# Notebook: a nanobody against the response regulatory domain of Candida albicans histidine protein kinase 1

## Target, site and starting binder

The target is the response regulatory domain of histidine protein kinase 1 from the yeast Candida albicans. Domains of this family receive a phosphoryl group on a conserved aspartate.

Target sequence: RILLAEDNLLNYKVCLKHLDKLGYKADHAKDGVVVLDKCKELLEKDEKYDVILMDIQMPRKDGITATRDLKTLFHTQKKESWLPVIVALTANVAGDDKKRCLEEGMFDFITKPILPDELRRILTKVG

The binder is a nanobody, a single antibody domain that reaches its target mainly through three loops, CDR1, CDR2 and CDR3.

Starting binder sequence: DVQLQASGGGSVQAGGSLRLSCVASQNISSFYALGWYRQVPGSQRERVALIYNGRIVYAGSVEGRFTISRDNAKNSIYLQMNNLKPEDSAVYYCRADLLPAYWGQGTQVTVSS

Predicted starting complex, target first:
């Protein structure tokens, strides 16, 4: 079960199309607040996302802050092993975003524009 | 408060092997991420290996040569480093993430040609 956190509708639709060609479905979150809301909804049903593709640059709550809040959520619920695999979506190949994502403990990152081969590579690592 | 103590660094010739150990002061079974990072003076710290809820990921530069593992009974994380290269010389830090993230003090690895 995949959650795609992307505030740009065009980027969302392109990524969703790539996922569909790879045989995956994804829910949508337009910002970091919706990411938390959807994770809470599944936890109430004893369910979880396996993977979150998390855009770093989002309104209301950015991807770094959302990641921290998710860690808090799952820790408070004593379900740390249920924390989804968080893969950052970043526009910045050479810059701070890569370092920040890895120091925040995200599993990996994908540089925008999101290419099908990179999605395949990451999803293969997740298993 | 979690304390991490890293050890096992040292000097070796290129092609050699070292095994780093990191002992946590408490049970590590609930930590969702455990990893090894390295830093050369004047450079940014880089991630070498990660265990993330049972999934393992390596930096491309060490894949096939380094192996991360854990022993929950000993509250320990290991990095087996084989076929070492001079470029692997750095201070190596272990990291354990359970809000907040905790870092070891580092252990020096020096690889001579």
């Amino acid at each position: 079960r995949i959650l795609l956190a992307e505030d740009n509708l065009l980027n969302y639709k392109v990524c969703l199309k790539h996922l569909d060609k790879l045989g995956y479905k994804a829910d949508h979150a337009k910002d970091g607040v919706v990411v938390l809301d959807k994770c809470k909804e599944l936890l109430e049903k004893d369910e979880k996302y396996d993977v979150i593709l998390m855009d770093i640059q989002m309104p209301r709550k950015d991807g770094i802050t959302a990641t921290r809040d998710l860690k808090t959520l799952f820790h408070t619920q004593k379900k740390e092993s249920w924390l989804p695999v968080i893969v950052a979506l970043t526009a910045n190949v050479a810059g701070d975003d890569k370092k920040r994502c890895l120091e925040e403990g995200m599993f990996d990152f994908i540089t925008k524009p999101i290419l099908p081969d990179e999605l395949r590579r990451i999803l293969t690592k997740v298993g | 408060d979690v304390q991490l103590q890293a050890s096992g660094g040292g000097s070796v010739q290129a092609g050699g092997s070292l095994r780093l150990s990191c002992v946590a002061s408490q049970n590590i079974s609930s930590f969702y991420a455990l990893g090894w990072y390295r830093q050369v003076p004047g450079s940014q710290r880089e991630r070498v290996a990660l265990i993330y809820n049972g999934r393992i990921v390596y930096a491309g530069s060490v894949e096939g040569r380094f192996t991360i593992s854990r022993d929950n009974a000993k509250n320990s994380i290991y990095l087996q480093m084989n076929n070492l290269k001079p470029e692997d010389s750095a201070v190596y830090y272990c990291r354990a993430d359970l809000l907040p993230a905790y870092w070891g003090q580092g252990t020096q690895v020096t690889v001579s040609s």

Residues are numbered sequentially along each chain, not by an antibody scheme. Structures and rankings alike come from computation; nothing here has been measured at the bench.

The site is a mixed surface. Target helices supply Lys71, Thr72, His75, Glu80 and Ser81 on one side, and Lys99, Leu102 and Glu103 on another. Between them lies a greasier patch around Leu83, Pro84, Val85, Met106 and Phe107, with Lys125 and Val126 at its edge.

In the starting model, CDR1 of the binder places Tyr32 against target Lys71 and Leu83. CDR2 covers the greasy patch with Tyr52, Arg55 and Val57, while Asn53 reaches toward Glu80, Ser81 and Leu83. In CDR3, Asp97 forms a salt bridge with Lys71, and Leu98 and Leu99 lie along the first helix. Framework residues Tyr37, Gln44 and Arg47 meet the target around Lys99, Leu102, Met106 and Phe107.

Each round changes the running best, meaning the best-ranked design so far. A substitution is carried forward only if its round produces a new running best.

## Round 1: Ser30 to Arg

Binder Ser30, in CDR1, sits at the rim of the interface, with only a marginal contact to target Glu80. The substitution brings in a long, positively charged side chain.

The complex formed by the target and the binder bearing Ser30 to Arg is likely about as tight as the running best, which stays unchanged. Arg30 is modelled in a salt bridge with Glu80. A plausible reading is that this rim contact is too exposed to add much.

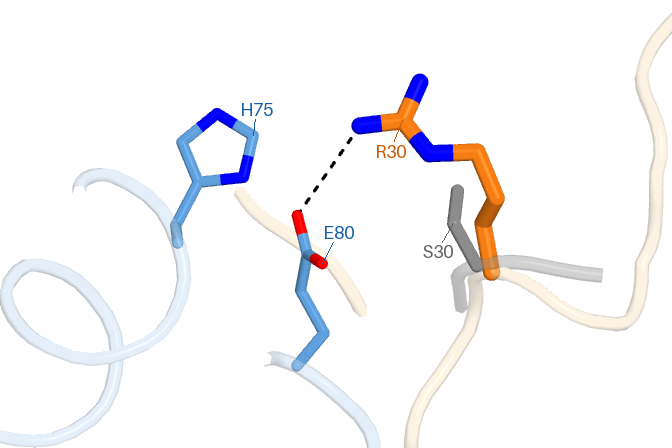
Close-up of Ser30 to Arg, with the old side chain in gray, the new one in orange and target residues His75 and Glu80 in blue. The close-ups each come from a single predicted structure, whose polar contacts are dashed; the text goes by what most predictions agree on, which may be fewer bonds.

## Round 2: Leu99 to Ile

Binder Leu99, in CDR3, packs against Lys71, Thr72 and His75 of the target helix. Isoleucine is equally greasy but branches closer to the backbone.

With Leu99 to Ile, the binder likely ranks far below the running best, which is kept. The model does not place the variant with confidence, so its contacts cannot be read. The changed side-chain shape may matter, but the contacts do not settle it.

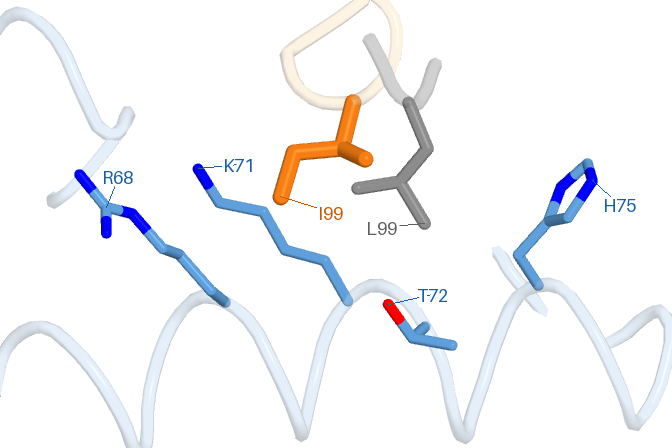
Close-up of Leu99 to Ile, with target residues Arg68, Lys71, Thr72 and His75.

## Round 3: Tyr52 to Trp, Arg95 to Ala, Leu98 to Phe

Tyr52, in CDR2, packs on target Pro84, Val85 and Phe107, and its side chain hydrogen-bonds to the backbone of Pro84. In CDR3, Arg95 hydrogen-bonds to the backbone of Glu103 despite lying near the like-charged Lys71, and Leu98 packs on His75 and Glu80.

Under these three substitutions, predicted binding to the target is far worse, and the running best stands. No reliable placement emerges. Alanine cannot replace the hydrogen bond from the Arg95 side chain, which may contribute, but the round cannot divide the blame.

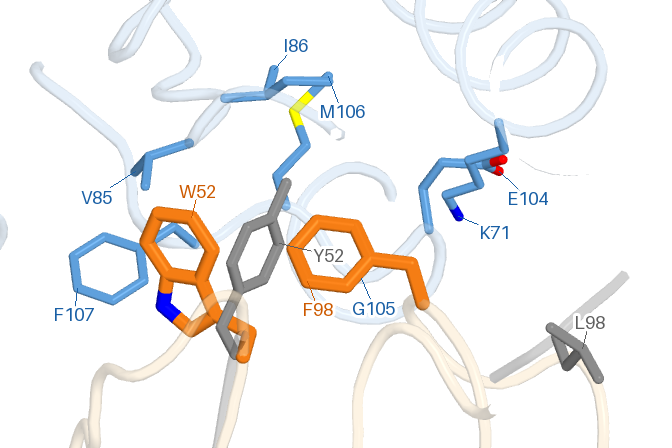
Close-up of Tyr52 to Trp and Leu98 to Phe, laid onto the earlier design's pose, with target residues including Lys71, Val85, Met106 and Phe107.

## Round 4: Asn53 to Asp

Binder Asn53, in CDR2, packs on Ser81, and its side chain hydrogen-bonds to the backbone of target Glu80 and Leu83. Aspartate is nearly the same size but carries a negative charge.

Here's the takeaway for Asn53 to Asp: predicted binding deteriorates badly, and the running best is retained. The new contacts are too uncertain to describe. With so little change in size, the likely problem is the added negative charge close to Glu80.

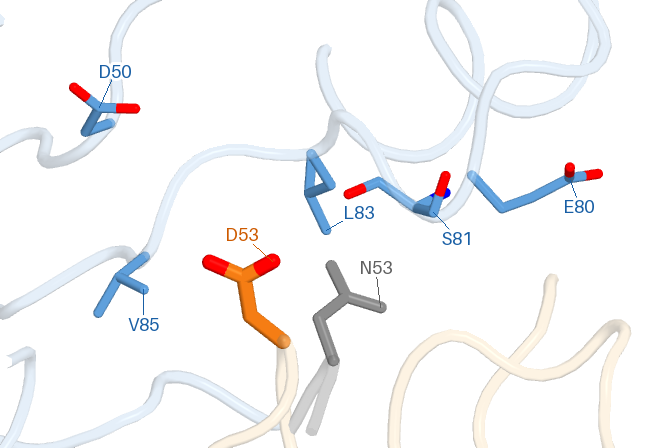
Close-up of Asn53 to Asp, laid onto the earlier design's pose, with target residues Asp50, Glu80, Ser81, Leu83 and Val85.

## Round 5: Tyr52 to Gly, Leu99 to Ile

Tyr52 still covers Pro84, Val85 and Phe107, and Leu99 still lies on Lys71, Thr72 and His75. Glycine removes the first side chain entirely; isoleucine reshapes the second.

The modelled affinity of the variant with Tyr52 to Gly and Leu99 to Ile falls sharply, so neither change is carried forward. Again there is no trustworthy placement. Leu99 to Ile was enough for a large predicted loss by itself in Round 2, so the added cost of glycine remains unknown.

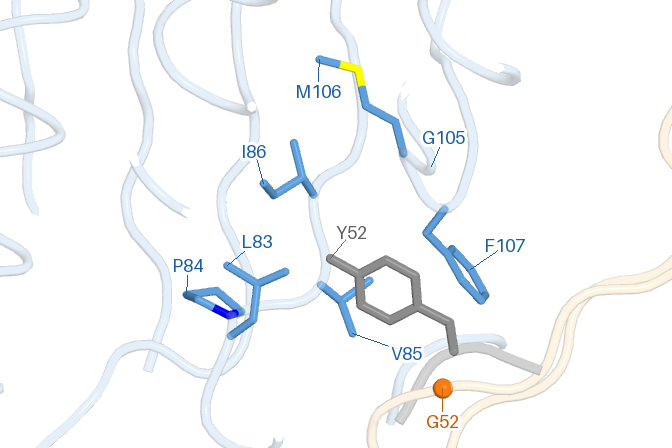
Close-up of Tyr52 to Gly, with target residues including Leu83, Pro84, Val85, Met106 and Phe107.

## Round 6: Leu99 to Tyr

The same CDR3 position now receives an aromatic side chain with a hydroxyl group. Leu99 packs on target Lys71, Thr72 and His75.

Introducing Leu99 to Tyr into the binder is predicted to raise its affinity for the target, and Tyr99 joins the running best. It packs on Arg68 and Lys71, while binder Arg45 and Trp103 now pack on target Glu103. Asn53 loses its hydrogen bond to the backbone of Glu80. A broad aromatic ring probably suits the long, positively charged side chains here.

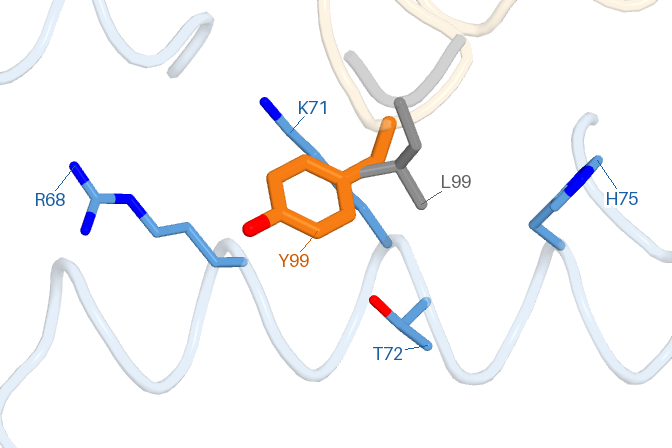
Close-up of Leu99 to Tyr, with target residues Arg68, Lys71, Thr72 and His75.

## Round 7: Tyr52 to Ile, Arg95 to Gly

Tyr52 keeps its hydrogen bond to the backbone of Pro84 and its packing on Pro84, Val85 and Phe107. The Arg95 side chain now hydrogen-bonds to the backbone of both Glu103 and Glu104.

The complex formed by the target and the binder bearing Tyr52 to Ile and Arg95 to Gly is likely far looser than with the running best, which is unchanged. The variant's placement is unclear. Both replacements lack the polar groups that made those hydrogen bonds, a likely but unseparated cause.

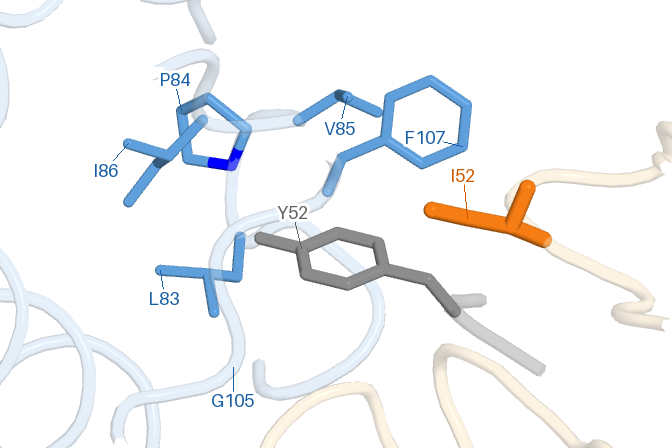
Close-up of Tyr52 to Ile, with target residues Leu83, Pro84, Val85, Ile86, Gly105 and Phe107.

## Round 8: Tyr52 to Phe

This substitution keeps the aromatic ring of Tyr52 but removes the hydroxyl, and the old side chain both packs on the greasy patch and hydrogen-bonds to the backbone of Pro84.

With Tyr52 to Phe, the binder likely ranks below the running best, so Tyr52 stays. Phe52 still packs on Pro84, Val85 and Phe107, and adds Leu83, but the hydrogen bond is gone. Arg45 also loses its packing on Glu103. The missing hydroxyl is the simplest explanation.

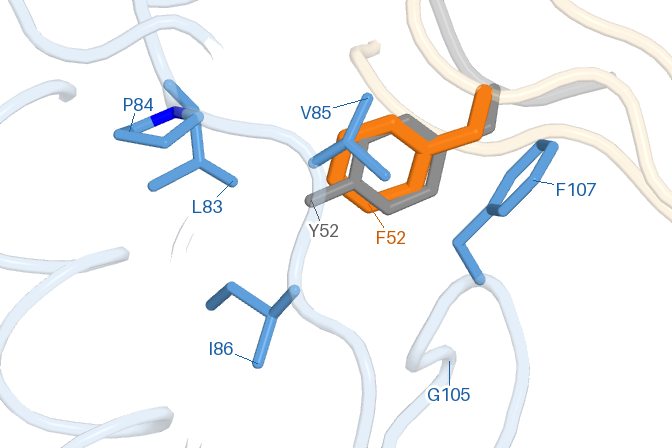
Close-up of Tyr52 to Phe, with target residues Leu83, Pro84, Val85, Ile86, Gly105 and Phe107.

## Round 9: Tyr32 to Gln, Leu50 to Trp, Tyr99 to Asp

Tyr32 packs on target Lys71 and Leu83, Leu50 at the start of CDR2 packs on Phe107, and Tyr99 packs on Arg68 and Lys71. All three change together.

Under this trio, predicted binding to the target is far worse, and none of it is kept. The contacts cannot be read with confidence. Losing two aromatic rings may hurt, though the enlarged residue 50 is also a suspect.

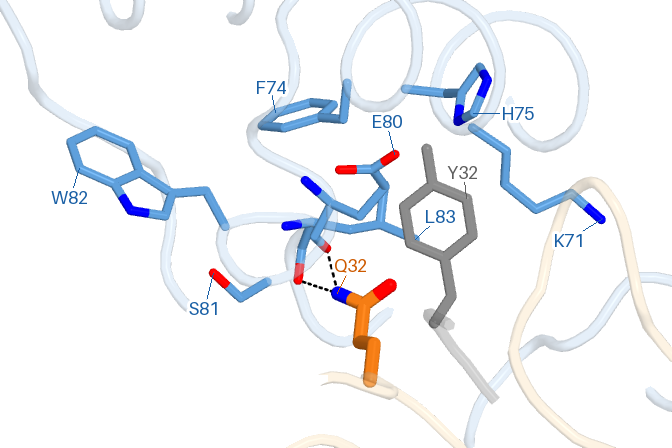
Close-up of Tyr32 to Gln, with target residues including Lys71, Phe74, His75, Glu80 and Leu83.

## Round 10: Tyr52 to Trp, Arg55 to Lys

Tyr52 is joined by its CDR2 neighbor Arg55, which packs on Val85, Phe107 and Val126 and hydrogen-bonds to the backbone of Val126.

Here's the takeaway for Tyr52 to Trp with Arg55 to Lys: predicted binding deteriorates badly, and the running best holds. Trp52 actually touches more of the greasy patch, and Lys55 keeps the hydrogen bond but loses Val85. Elsewhere, Arg45 loses its contacts with Glu103, and Asp97 its salt bridge with Lys71. The bulkier ring may disturb the fit of the surrounding interface.

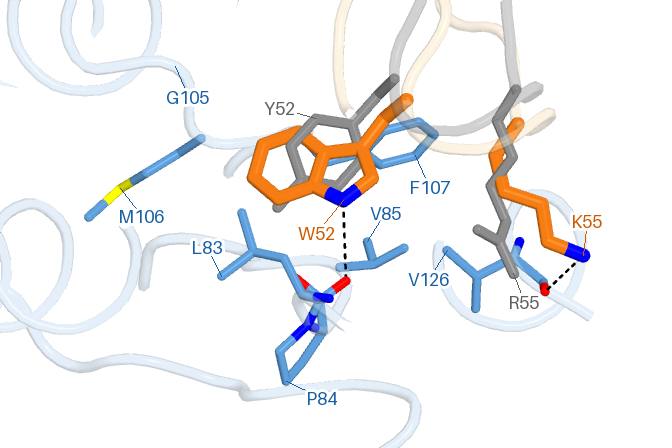
Close-up of Tyr52 to Trp and Arg55 to Lys, with target residues including Pro84, Val85, Met106, Phe107 and Val126.

## Round 11: Tyr52 to Trp

Here the tryptophan stands alone, replacing the Tyr52 that packs on Pro84, Val85 and Phe107 and bonds to the Pro84 backbone.

The Tyr52 to Trp variant's predicted affinity for the target drops sharply, and Tyr52 remains. The pose is uncertain, but this round isolates the change: tryptophan is costly without any help from Arg55 to Lys. Excess size remains a reasonable inference.

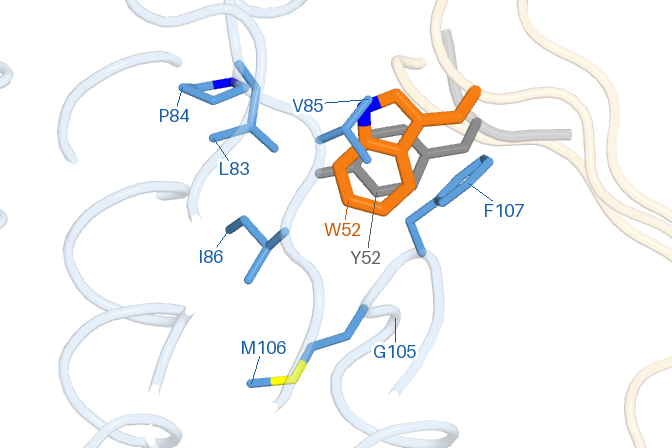
Close-up of Tyr52 to Trp, with target residues including Leu83, Pro84, Val85, Met106 and Phe107.

## Round 12: Tyr52 to Thr, Leu98 to His

Threonine keeps a hydroxyl at position 52 but gives up the ring that covers the greasy patch. Leu98, packed on His75 and Glu80, becomes histidine.

Introducing Tyr52 to Thr and Leu98 to His into the binder is predicted to lower its affinity for the target by a wide margin, and the running best stays put. No dependable contacts result. Threonine is probably too small to replace tyrosine's packing, though histidine's share is unknown.

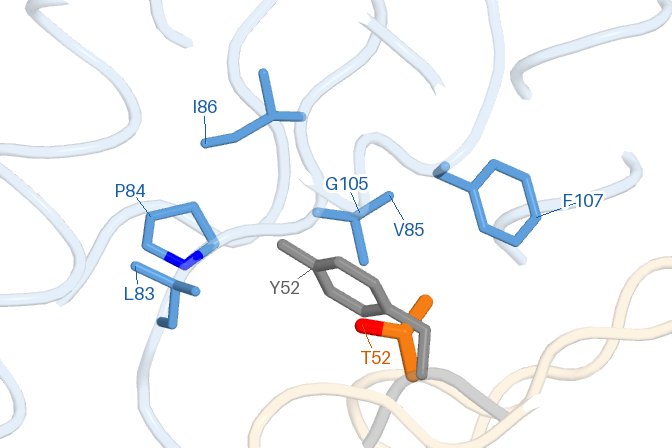
Close-up of Tyr52 to Thr, with target residues Leu83, Pro84, Val85, Ile86, Gly105 and Phe107.

## Round 13: Asn53 to Arg, Ile56 to Leu, Val57 to Asn

Three CDR2 residues change. Asn53 packs on target Ser81, Ile56 has no steady contact, and Val57 packs on Phe107.

The complex formed by the target and the binder bearing these three substitutions is likely tighter than with the running best, and all three are carried forward. Arg53 packs on Ser81, Trp82 and Leu83 and hydrogen-bonds to the backbone of Ser81 and Leu83, despite like-charged Lys48 nearby. Leu56 makes only a glancing contact with Phe107. Asn57 hydrogen-bonds to Asp108, Lys125 and the backbone of Phe107. The added polar contacts probably help, but the three effects are not separated.

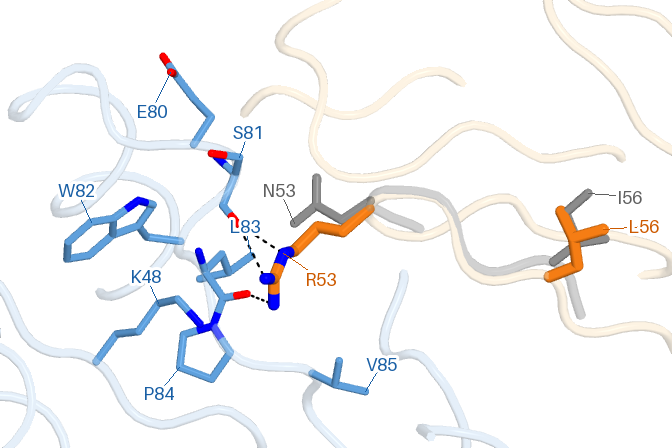
Close-up of Asn53 to Arg and Ile56 to Leu, with target residues including Lys48, Glu80, Ser81, Trp82 and Leu83.

## Round 14: Tyr32 to Phe, Leu98 to Ile

Tyr32 now hydrogen-bonds to the backbone of Lys71 and His75 and packs on Lys71, Glu80 and Leu83. Leu98 packs on His75 and Glu80.

With Tyr32 to Phe and Leu98 to Ile, the binder likely ranks above the running best, and both changes are kept. Phe32 gives up the hydrogen bonds but also packs on Phe74 and His75. Ile98 has no steady contact, while Tyr99 gains packing on Thr72 and His75 and a hydrogen bond to Thr72. Better aromatic packing may outweigh the lost polar contacts, but the pair cannot be split.

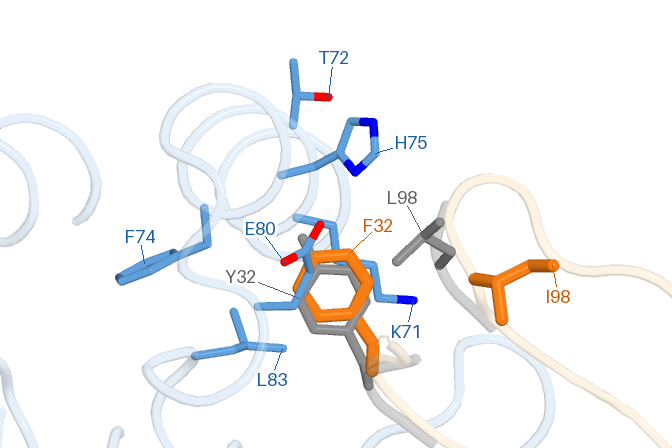
Close-up of Tyr32 to Phe and Leu98 to Ile, with target residues Lys71, Thr72, Phe74, His75, Glu80 and Leu83.

## Round 15: Tyr52 to Phe

The substitution from Round 8 returns in a changed background. Tyr52 now hydrogen-bonds to the backbone of Pro84 and Ile86 and packs on Pro84, Val85, Met106 and Phe107.

Under Tyr52 to Phe, predicted binding to the target is worse, so tyrosine stays. Phe52 retains much of the packing and touches Leu83, but loses Met106 and both hydrogen bonds. As before, the absent hydroxyl is the likely reason.

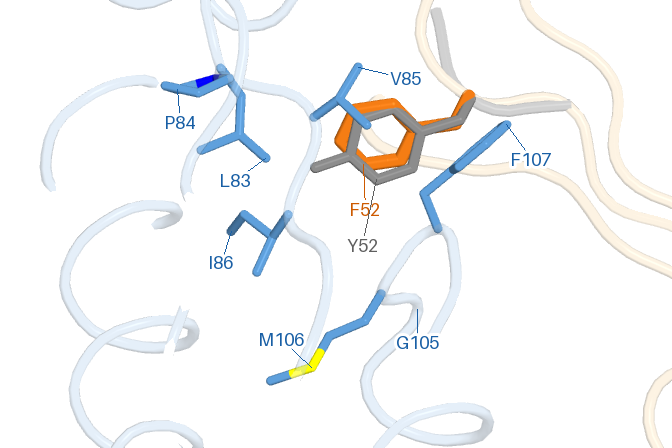
Close-up of Tyr52 to Phe, with target residues including Leu83, Pro84, Val85, Ile86 and Phe107.

## Round 16: Tyr52 to Phe, Arg55 to His, Tyr99 to Leu

Tyr52 keeps the contacts just described. Arg55 packs on Val85, Phe107 and Val126 and bonds to the Val126 backbone; Tyr99 packs on Lys71, Thr72 and His75 and hydrogen-bonds to Thr72.

Here's the takeaway for this trio: predicted binding deteriorates badly, and the running best is untouched. His55 preserves the contacts of Arg55, whereas Phe52 loses its hydrogen bonds and Leu99 loses the one to Thr72. Those missing polar contacts are a plausible shared cause.

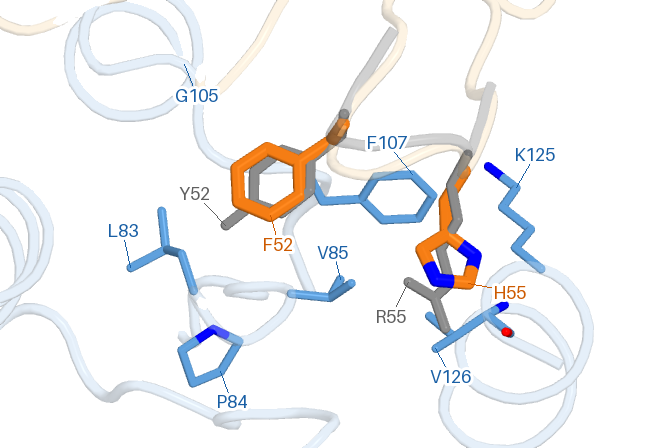
Close-up of Tyr52 to Phe and Arg55 to His, with target residues including Pro84, Val85, Phe107, Lys125 and Val126.

## Round 17: Phe32 to His, Asn57 to Thr

Phe32 packs on Lys71, Phe74, His75, Glu80 and Leu83. Asn57 packs on Phe107 and Lys125 and hydrogen-bonds to Asp108, Lys125 and the backbone of Phe107.

The modelled affinity of the variant with Phe32 to His and Asn57 to Thr falls sharply, and neither is adopted. His32 keeps only Lys71 and Leu83; Thr57 keeps Phe107 and a hydrogen bond to Lys125. Both positions lose contacts, which may explain the drop without dividing it between them.

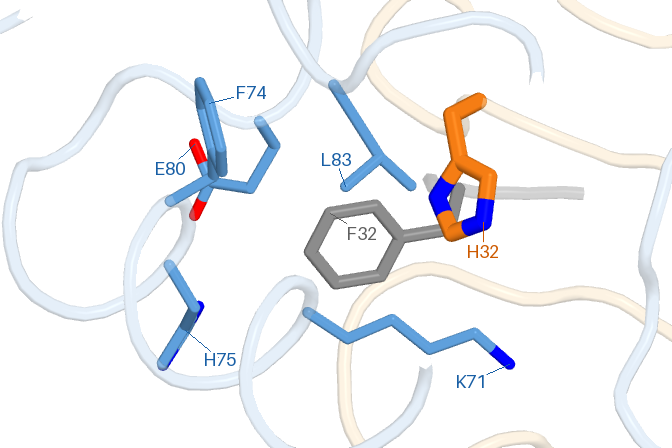
Close-up of Phe32 to His, with target residues Lys71, Phe74, His75, Glu80 and Leu83.

## The overall best design

The design standing after Round 14 is the overall best, predicted to bind far better than the start. It carries Tyr32 to Phe, Asn53 to Arg, Ile56 to Leu, Val57 to Asn, Leu98 to Ile and Leu99 to Tyr. Confidence in its modelled interface is moderate.

Final binder sequence: DVQLQASGGGSVQAGGSLRLSCVASQNISSFFALGWYRQVPGSQRERVALIYRGRLNYAGSVEGRFTISRDNAKNSIYLQMNNLKPEDSAVYYCRADIYPAYWGQGTQVTVSS

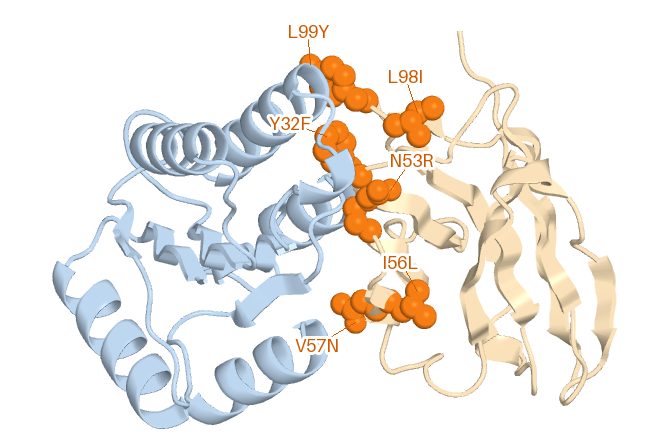
The whole final complex, with the target in pale blue, the binder in pale orange and the side chains that differ from the start as orange spheres.

## What this target wants from a binder

The predictions favor tyrosine at binder position 52, where a ring covers the greasy patch around Pro84, Val85 and Phe107 and a hydroxyl reaches the target backbone. Phenylalanine alone costs affinity in two backgrounds, and tryptophan alone costs far more. Glycine, isoleucine and threonine appear only in losing combinations, so their individual costs are open.

Position 99 favors tyrosine against the helix bearing Lys71, Thr72 and His75. It improves on leucine, while isoleucine is a poor substitute for leucine. Aspartate and a return to leucine also fare badly, but only alongside other changes.

Near Glu80 and Ser81, position 53 should avoid aspartate. Arginine looks promising there, as does asparagine at 57 beside Asp108 and Lys125, though they arrived together. Phenylalanine at 32 belongs to a favored pair; glutamine and histidine there occur only in losing groups.

Arg95 and Arg55 make backbone hydrogen bonds worth preserving, although no round tests either alone. Arg47 and Asp97 also hold modelled contacts and were never changed. Finally, added contact is not sufficient: a new salt bridge at position 30 brings no predicted gain, and a larger ring at 52 touches more of the target in one model yet ranks far lower.